# Mutating a nanobody against the cyanelle ATP synthase epsilon chain

The target was the cyanelle ATP synthase epsilon chain from Glaucocystophyceae.

Target sequence: MSLDVRVIAPNKVIWAKNAEEVILPSQSGMLGILTSHAPLYTALNTGVMKIRNETGWTSIVVMGGFVEVEKNEVLVLVNAGEYVDEIDLSAAKKDVEKALETFNSAEAPKEKEEAAEFLKYAQARLKAVVDK

Starting nanobody, numbered sequentially rather than by an antibody scheme: QVQLVESGGGLVQAGGSLRLSCAASGSISNIDHRGWYRQAPGKQRELVAAILRRGHIYYADSVKGRFTLSRDNAKNTVYLQMNSLKPEDTAVYYCNVLKGEFYWGQGTQVTVSS

Predicted complex (target, then binder):
């Protein structure tokens, strides 16, 4: 018995394969999903999610989102997402610098909040690449 | 194949309302989700609202409480009721079906003047 897992960003399907375990960055900490998990609908923080299948673990950095779990189906909707293995270290460092500049220059409350979320995403991307 | 036709976009003053419609034709059984995305100039396309496979409805934080997604299964149509519109809601709105792959409508322009 396995999980039917889909990870979806606005313009692409990032993952659509069966898995044995999914680990998600929930608001209260890491959330682990195995087969026969009770129904669950919850928001996700920006951070790294992990998916385990027969070939091992795959890490995906995600920017905010939502997860729906029911009947061994896991649907993860994210605002952005990337495989950690595909992230270039030099680009990740530059992206943090740009995101910080944008955050520091934002004045309107909504723009500041949006810039803060992008900064979190950039920082998570860099940390994920450094830690691999 | 899935074909999608949007309607209902236009120009509206801030605080106003619009209702978008998206009629689908073709095979739409066994879908992952359907709903609405939007793209403002110079920004990435973002998810606005979607009805998930199990019937739950997701809303982006920026539209919660203002937008309502609904459907009419007999007409194979989803609707996006947009209330209390703001200039930052200005974008091209695309309806979408995810069935193994993304299917998009042509988009409908929504412009909110201040």

Every structure and outcome here was computed, and no affinity was measured.

## 1. R54A + F102H

The binder's Arg54 in CDR2 and Phe102 in CDR3 had no reliable contacts, because the starting nanobody could not be placed confidently. The predicted effect of mutating them was positive, and this design became the parent sequence. Ala54 made a backbone hydrogen bond to target Glu68, while His102 rested against target Ile8 and Pro10 and hydrogen-bonded to the Ala9 backbone. Either mutation could have settled the pose.

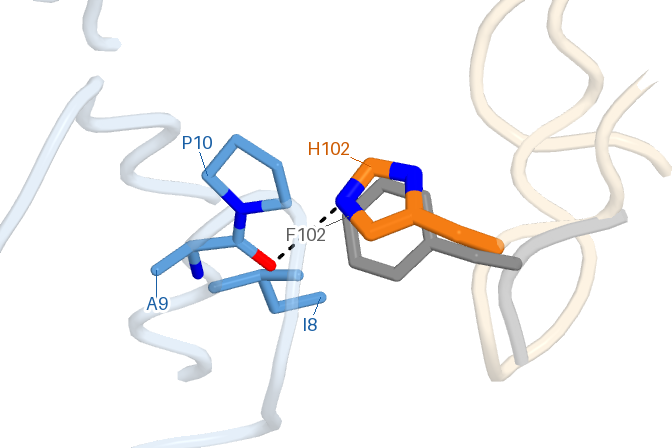
F102H near target Ile8, Ala9 and Pro10, with the old binder overlaid on the new pose, the old side chain gray, the new one orange and target residues blue. Each close-up shows one of several predicted models, with close polar atoms joined by dashes; the discussion ignores those that don't recur across predictions.

## 2. D32E + H33K + L52H + Y58M

In CDR1, Asp32 formed a salt bridge with target Arg6, and His33 touched target Leu77. In CDR2, Leu52 lay against target Tyr41, Phe66 and Glu68, and Tyr58 against Phe66. The design was far less likely to bind, by the model, and was dropped. No reliable pose remained, perhaps because charged or polar groups now faced hydrophobic surface.

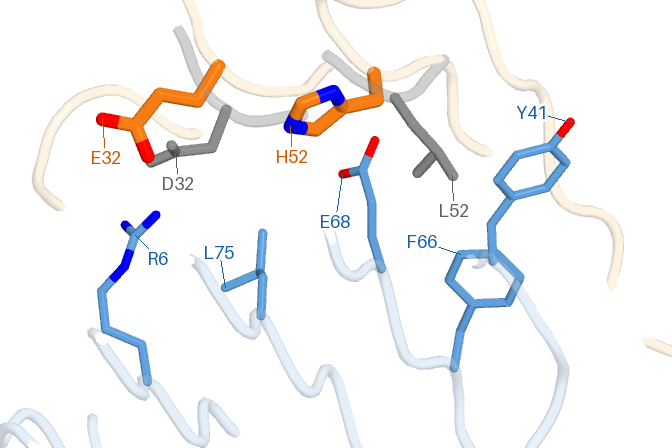
L52H and D32E overlaid on the parent's pose, near target Arg6, Tyr41, Phe66, Glu68 and Leu75.

## 3. N30S + H33F + H56F + E101N

The binder's His33 and His56 touched target Leu77 and Tyr41 respectively, while Asn30 and Glu101 had no consistent partners. The predicted effect was negative, so the parent stayed. The pose became uncertain, leaving no contacts to explain the loss.

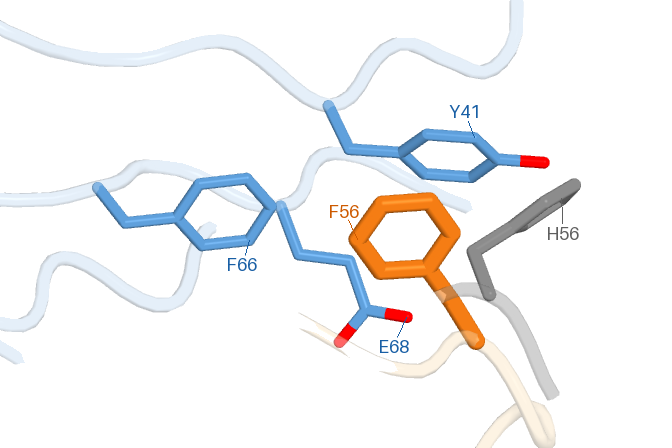
H56F near target Tyr41, Phe66 and Glu68.

## 4. L52H + A54G

Leu52 contacted target Tyr41, Phe66 and Glu68, and the Ala54 backbone bonded to Glu68. The model rated this design less likely to bind, and it was discarded. It lacked a dependable pose: histidine may have suited the site poorly, or glycine may have loosened the loop.

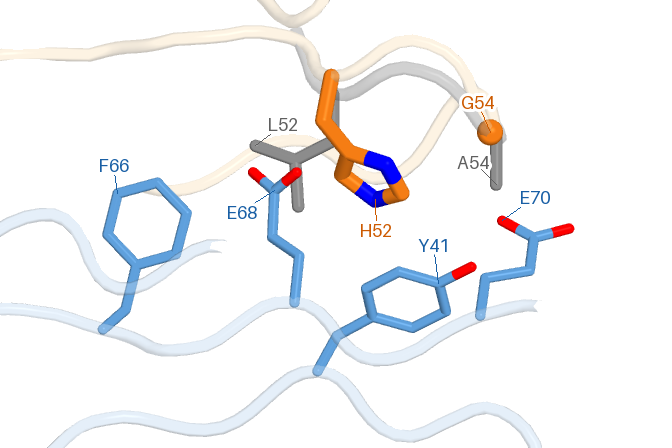
L52H and A54G near target Tyr41, Phe66, Glu68 and Glu70.

## 5. D32N + R34M + H56N + G100R

Asp32 paired with target Arg6, His56 touched target Tyr41, Gly100 grazed target Val13, and Arg34 had no regular partner. The predicted effect was neutral, and the parent was retained.

Asn56 still touched Tyr41. The salt bridge disappeared, as did contacts from binder residues 33, 54 and 102. However, Lys99 and Arg100 gained backbone hydrogen bonds to target Arg6, and Leu98 reached target Leu77. These gains and losses may have cancelled.

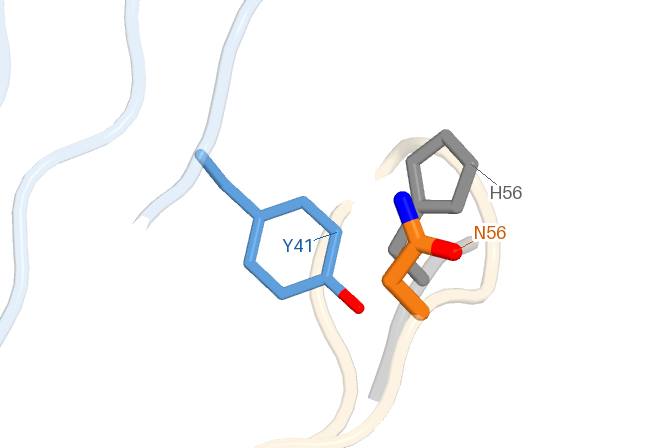
H56N beside target Tyr41.

## 6. Y58F + L98I

Tyr58 rested on target Phe66, and Leu98 in CDR3 on target Ile8. The predicted effect was negative, and neither mutation was kept. No trustworthy pose emerged, so it was unclear whether the missing hydroxyl or the shifted side-chain branch mattered.

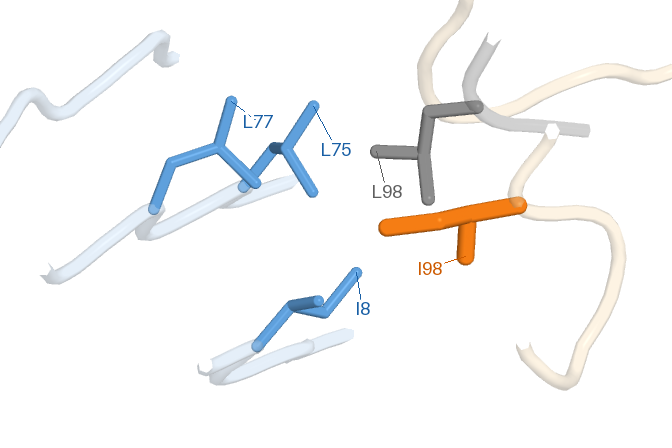
L98I near target Ile8, Leu75 and Leu77.

## 7. R53L + H102P

Arg53 formed a salt bridge with target Glu73 but also sat near the like-charged target Arg6. His102 contacted target Ile8, Ala9 and Pro10. By the model, binding became far less likely, and the design was rejected. The pose was lost, plausibly because leucine cannot form a salt bridge and proline cannot donate a hydrogen bond.

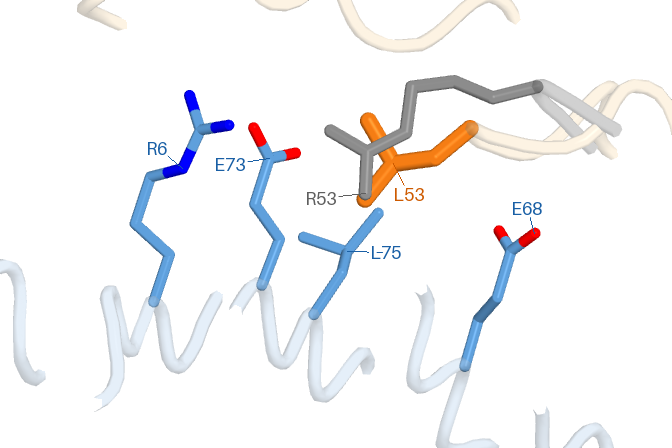
R53L near target Arg6, Glu68, Glu73 and Leu75.

## 8. D32L + H33F + Y58G + G100L

Asp32 paired with target Arg6, while His33, Tyr58 and Gly100 touched target Leu77, Phe66 and, faintly, Val13. The predicted effect was strongly positive, making this the new parent sequence.

Leu32 lay against Arg6, and Phe33 covered target Ile8, Leu75 and Leu77. Gly58 and Leu100 made only glancing contacts. The binder's Leu52 moved from Phe66 to Leu75 and Leu77, Ala54 packed against target Glu68, and Arg53 no longer crowded Arg6. Removing the tyrosine may have let CDR2 settle onto the target's strands, although this design alone could not apportion the credit.

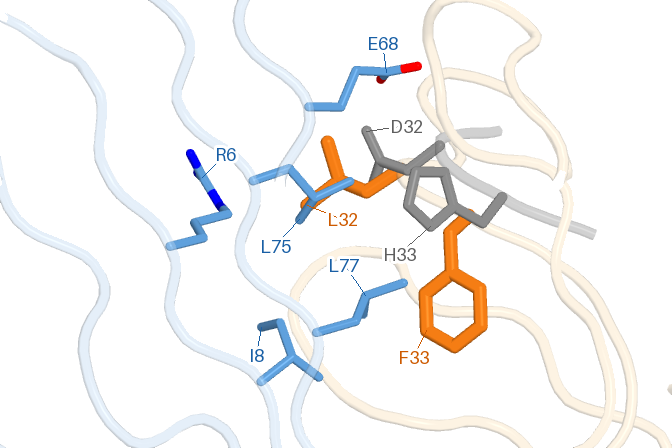
H33F and D32L near target Arg6, Ile8, Glu68, Leu75 and Leu77.

## 9. L52Y + R53N

Leu52 now contacted target Glu68, Leu75 and Leu77. Arg53 had a backbone hydrogen bond to Glu68 and its salt bridge to target Glu73. A large negative effect was predicted, so the parent stood. The design could not be placed reliably; tyrosine may have been too bulky, and asparagine lacked the charge to pair with Glu73.

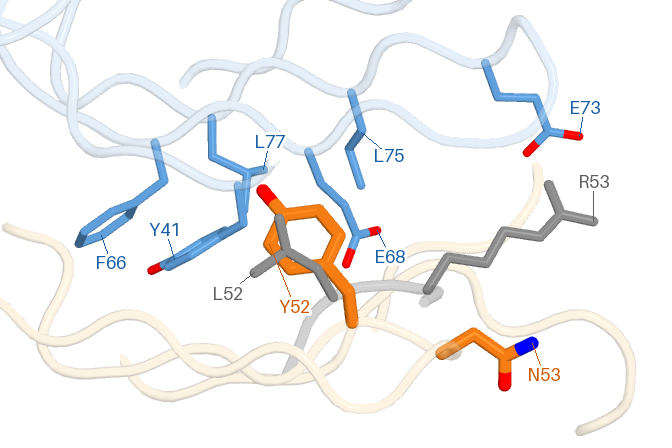
L52Y and R53N overlaid on the parent's pose, near target Glu68, Glu73, Leu75 and Leu77.

## 10. L52N

This mutation changed only the leucine lying against target Glu68, Leu75 and Leu77. The design was much less likely to bind, by the model, and was set aside. Its pose was unresolved. Asparagine is close to leucine in size, so the site probably needed a nonpolar side chain, consistent with the earlier histidine and tyrosine designs.

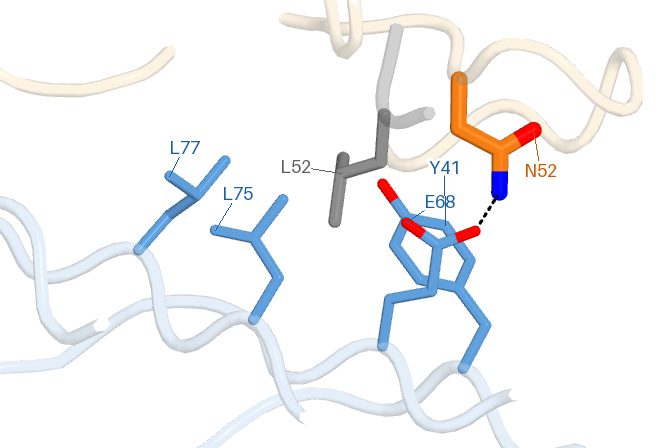
L52N near target Tyr41, Glu68, Leu75 and Leu77.

## 11. F33V

Phe33 covered target Ile8, Leu75 and Leu77. With valine there, the model judged binding more likely, and the design became the parent sequence.

Val33 only brushed the two leucines. Framework Leu47 gained contact with target Leu77, while binder Leu52 lost it and Trp104 left target Pro10. The contacts did not clearly explain the gain, though a smaller side chain may have let the framework sit closer.

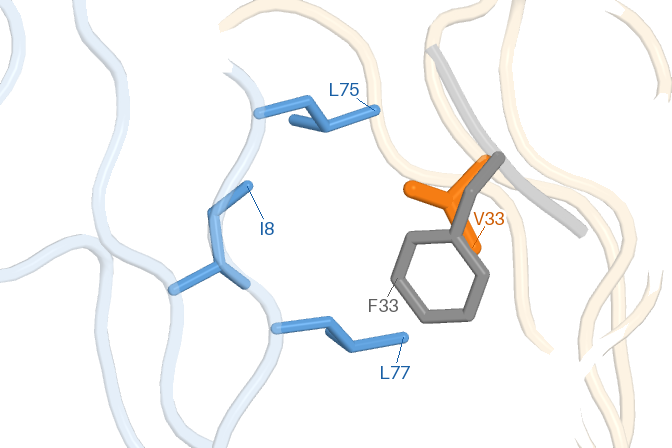
F33V near target Ile8, Leu75 and Leu77.

## 12. G58Y

Gly58 made a backbone hydrogen bond to target Tyr41. Restoring the original tyrosine had a strongly negative predicted effect, so glycine stayed.

Tyr58 and Leu52 both contacted target Phe66, but the backbone bonds from residue 58 to Tyr41 and from Arg53 and His56 to target Glu68 were lost. Ala54 also left target Glu70. The ring probably held CDR2 away from its backbone partners, suggesting that Y58G had contributed to design 8.

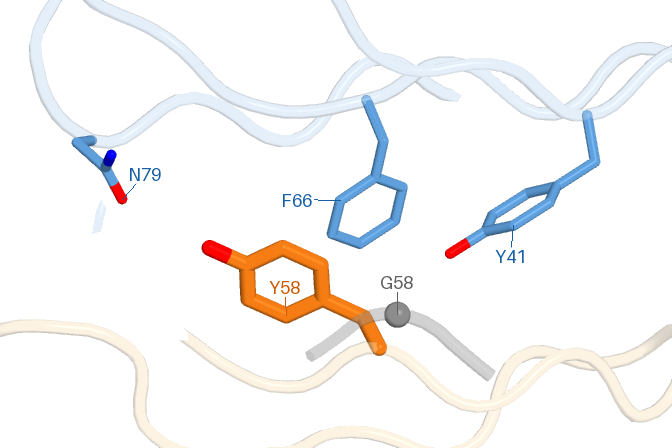
G58Y near target Tyr41, Phe66 and Asn79.

## 13. H56Y

His56 lay against target Tyr41 and Glu68, hydrogen-bonding to Glu68 through both backbone and side chain. The mutant was less likely to bind, by the model, and was not kept. Tyr56 preserved the packing but neither bond, which apparently outweighed a new backbone bond between binder Glu88 and target Lys110.

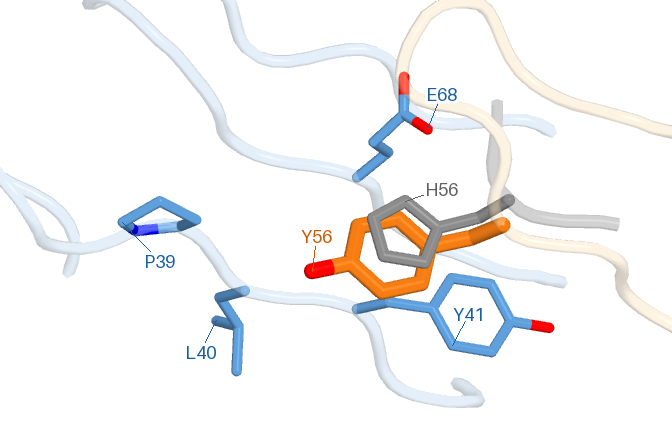
H56Y near target Pro39, Leu40, Tyr41 and Glu68.

## 14. R53P + G58V + Y59L + L98I

Arg53 bonded to target Glu68 and Glu73, and Gly58 to target Tyr41. Tyr59 skimmed target Phe66, and Leu98 touched target Ile8. The predicted effect was strongly negative, leaving the parent in place.

Leu59 and Ile98 kept their predecessors' contacts. Pro53 touched target Leu75 and Val58 touched Tyr41 and Phe66, but their polar links vanished, along with the His56 backbone bond. Added packing seemed a poor substitute for those bonds.

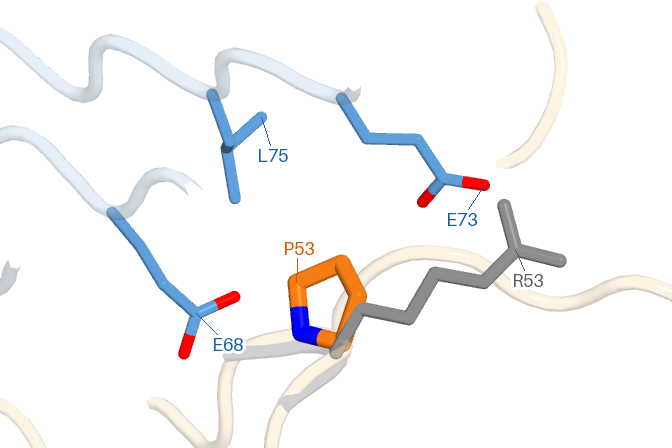
R53P near target Glu68, Glu73 and Leu75.

## 15. H102F

His102 hydrogen-bonded to the target's Ala9 backbone and rested against its Lys12. Reverting to phenylalanine made binding less likely, by the model, so histidine remained. Phe102 spread over target Ile8 and Pro10 through Val13, and Trp104 regained Pro10. The lost hydrogen bond was probably worth more than this broader contact.

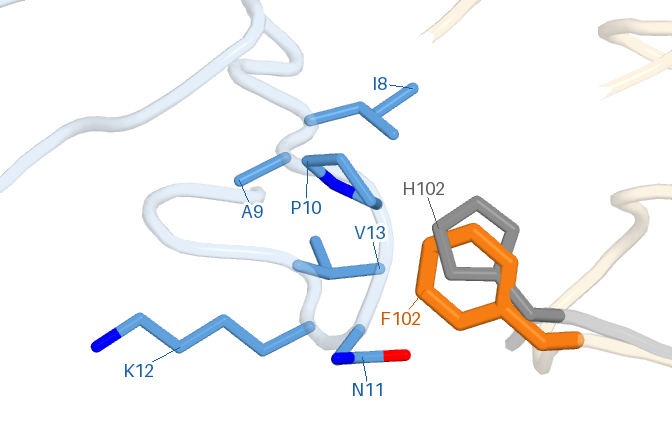
H102F beside target Ile8 through Val13.

## 16. R53P + L98D

Arg53 linked target Glu68 and Glu73, while Leu98 contacted target Ile8. The model predicted a negative effect, and the pair was dropped. Pro53 again traded its polar links for contact with target Leu75, and Asp98 placed a charge against nonpolar Ile8. Either could have been costly.

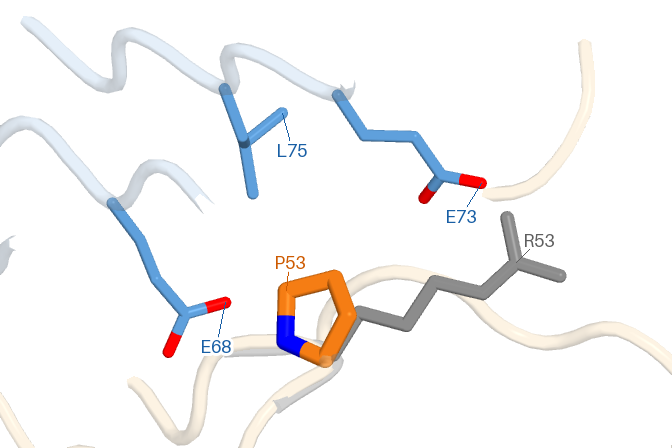
R53P beside target Glu68, Glu73 and Leu75.

## 17. L32T + A54S

Leu32 lay against target Arg6. Ala54 touched target Glu68 and Glu70, with a backbone bond to Glu68. This design was less likely to bind, by the model, and was not carried forward.

Thr32 hydrogen-bonded to Arg6 and touched target Leu75, while Ser54 added a bond to Glu68. However, binder Leu47 and Leu52 lost contact with target Leu77 and Leu75 respectively, Arg53 lost its backbone bond, and Arg38 approached the like-charged target Lys110. The new bonds may have come at the price of a poorer overall fit.

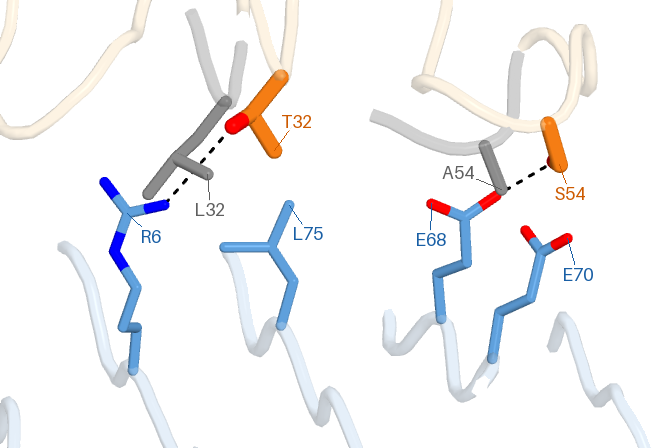
A54S and L32T near target Arg6, Glu68, Glu70 and Leu75.

## 18. L32F + A54N + Y59R + H102D

Leu32 touched target Arg6, Ala54 met target Glu68 and Glu70, Tyr59 grazed target Phe66, and His102 contacted target Ala9 and Lys12. The predicted effect was large and negative, and the parent was kept. No credible pose remained. Aspartate's inability to donate the Ala9 hydrogen bond was one possible cause among several.

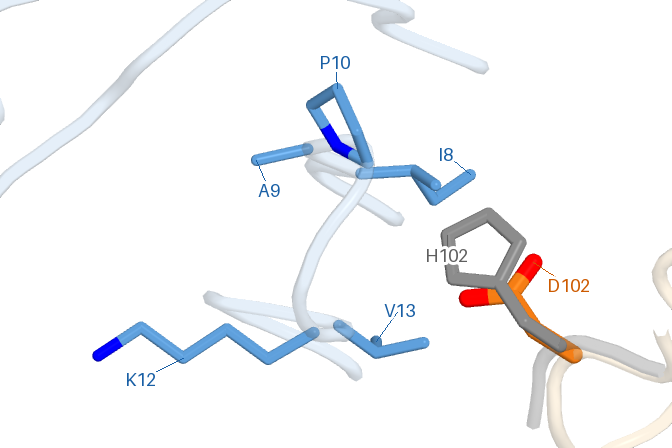
H102D overlaid on the parent's pose, near target Ile8, Ala9, Pro10, Lys12 and Val13.

## What the predictions favored

Design 11 was the best overall, carrying D32L + H33V + R54A + Y58G + G100L + F102H. It had a confident pose and was far more likely to bind than the starting nanobody, by the model.

Final sequence: QVQLVESGGGLVQAGGSLRLSCAASGSISNILVRGWYRQAPGKQRELVAAILRAGHIGYADSVKGRFTLSRDNAKNTVYLQMNSLKPEDTAVYYCNVLKLEHYWGQGTQVTVSS

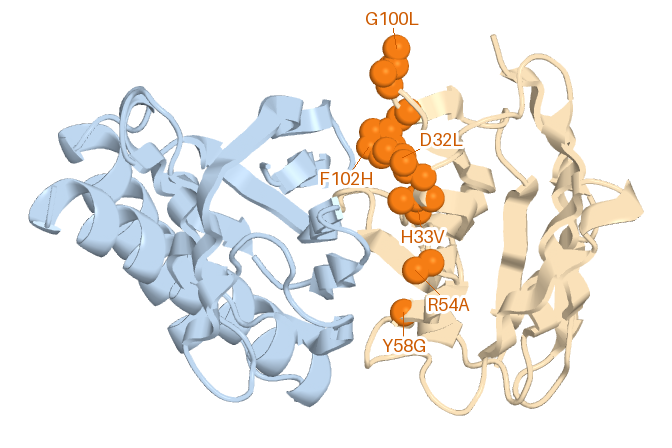
The final complex, with the target pale blue, the binder pale orange and the side chains that differ from the start as orange spheres.

CDR2 carried much of the interface through backbone hydrogen bonds to target Tyr41 and Glu68. The predictions favored glycine at binder position 58, histidine at 56 and leucine at 52, each supported by a single mutation. Arg53, paired with target Glu73, and the small Ala54 also appeared suitable, though they were varied only in combinations.

Elsewhere, the model preferred valine to phenylalanine at 33, and hydrogen-bonding histidine to phenylalanine at 102. Leucines at 32 and 98 covered target Arg6 and Ile8. Unmutated framework residues contributed too: Leu47 met target Phe66, Leu77 and Asn79, Tyr37 met Pro10, Glu88 met Lys110, and Lys43 formed a salt bridge with Glu114.

The predictions argued against polar side chains at 52, bulk at 58, and exchanging the hydrogen bonds at 56 or 102 for a larger ring. They favored compact nonpolar side chains over the target's strands, leaving room for CDR2 to reach its polar partners.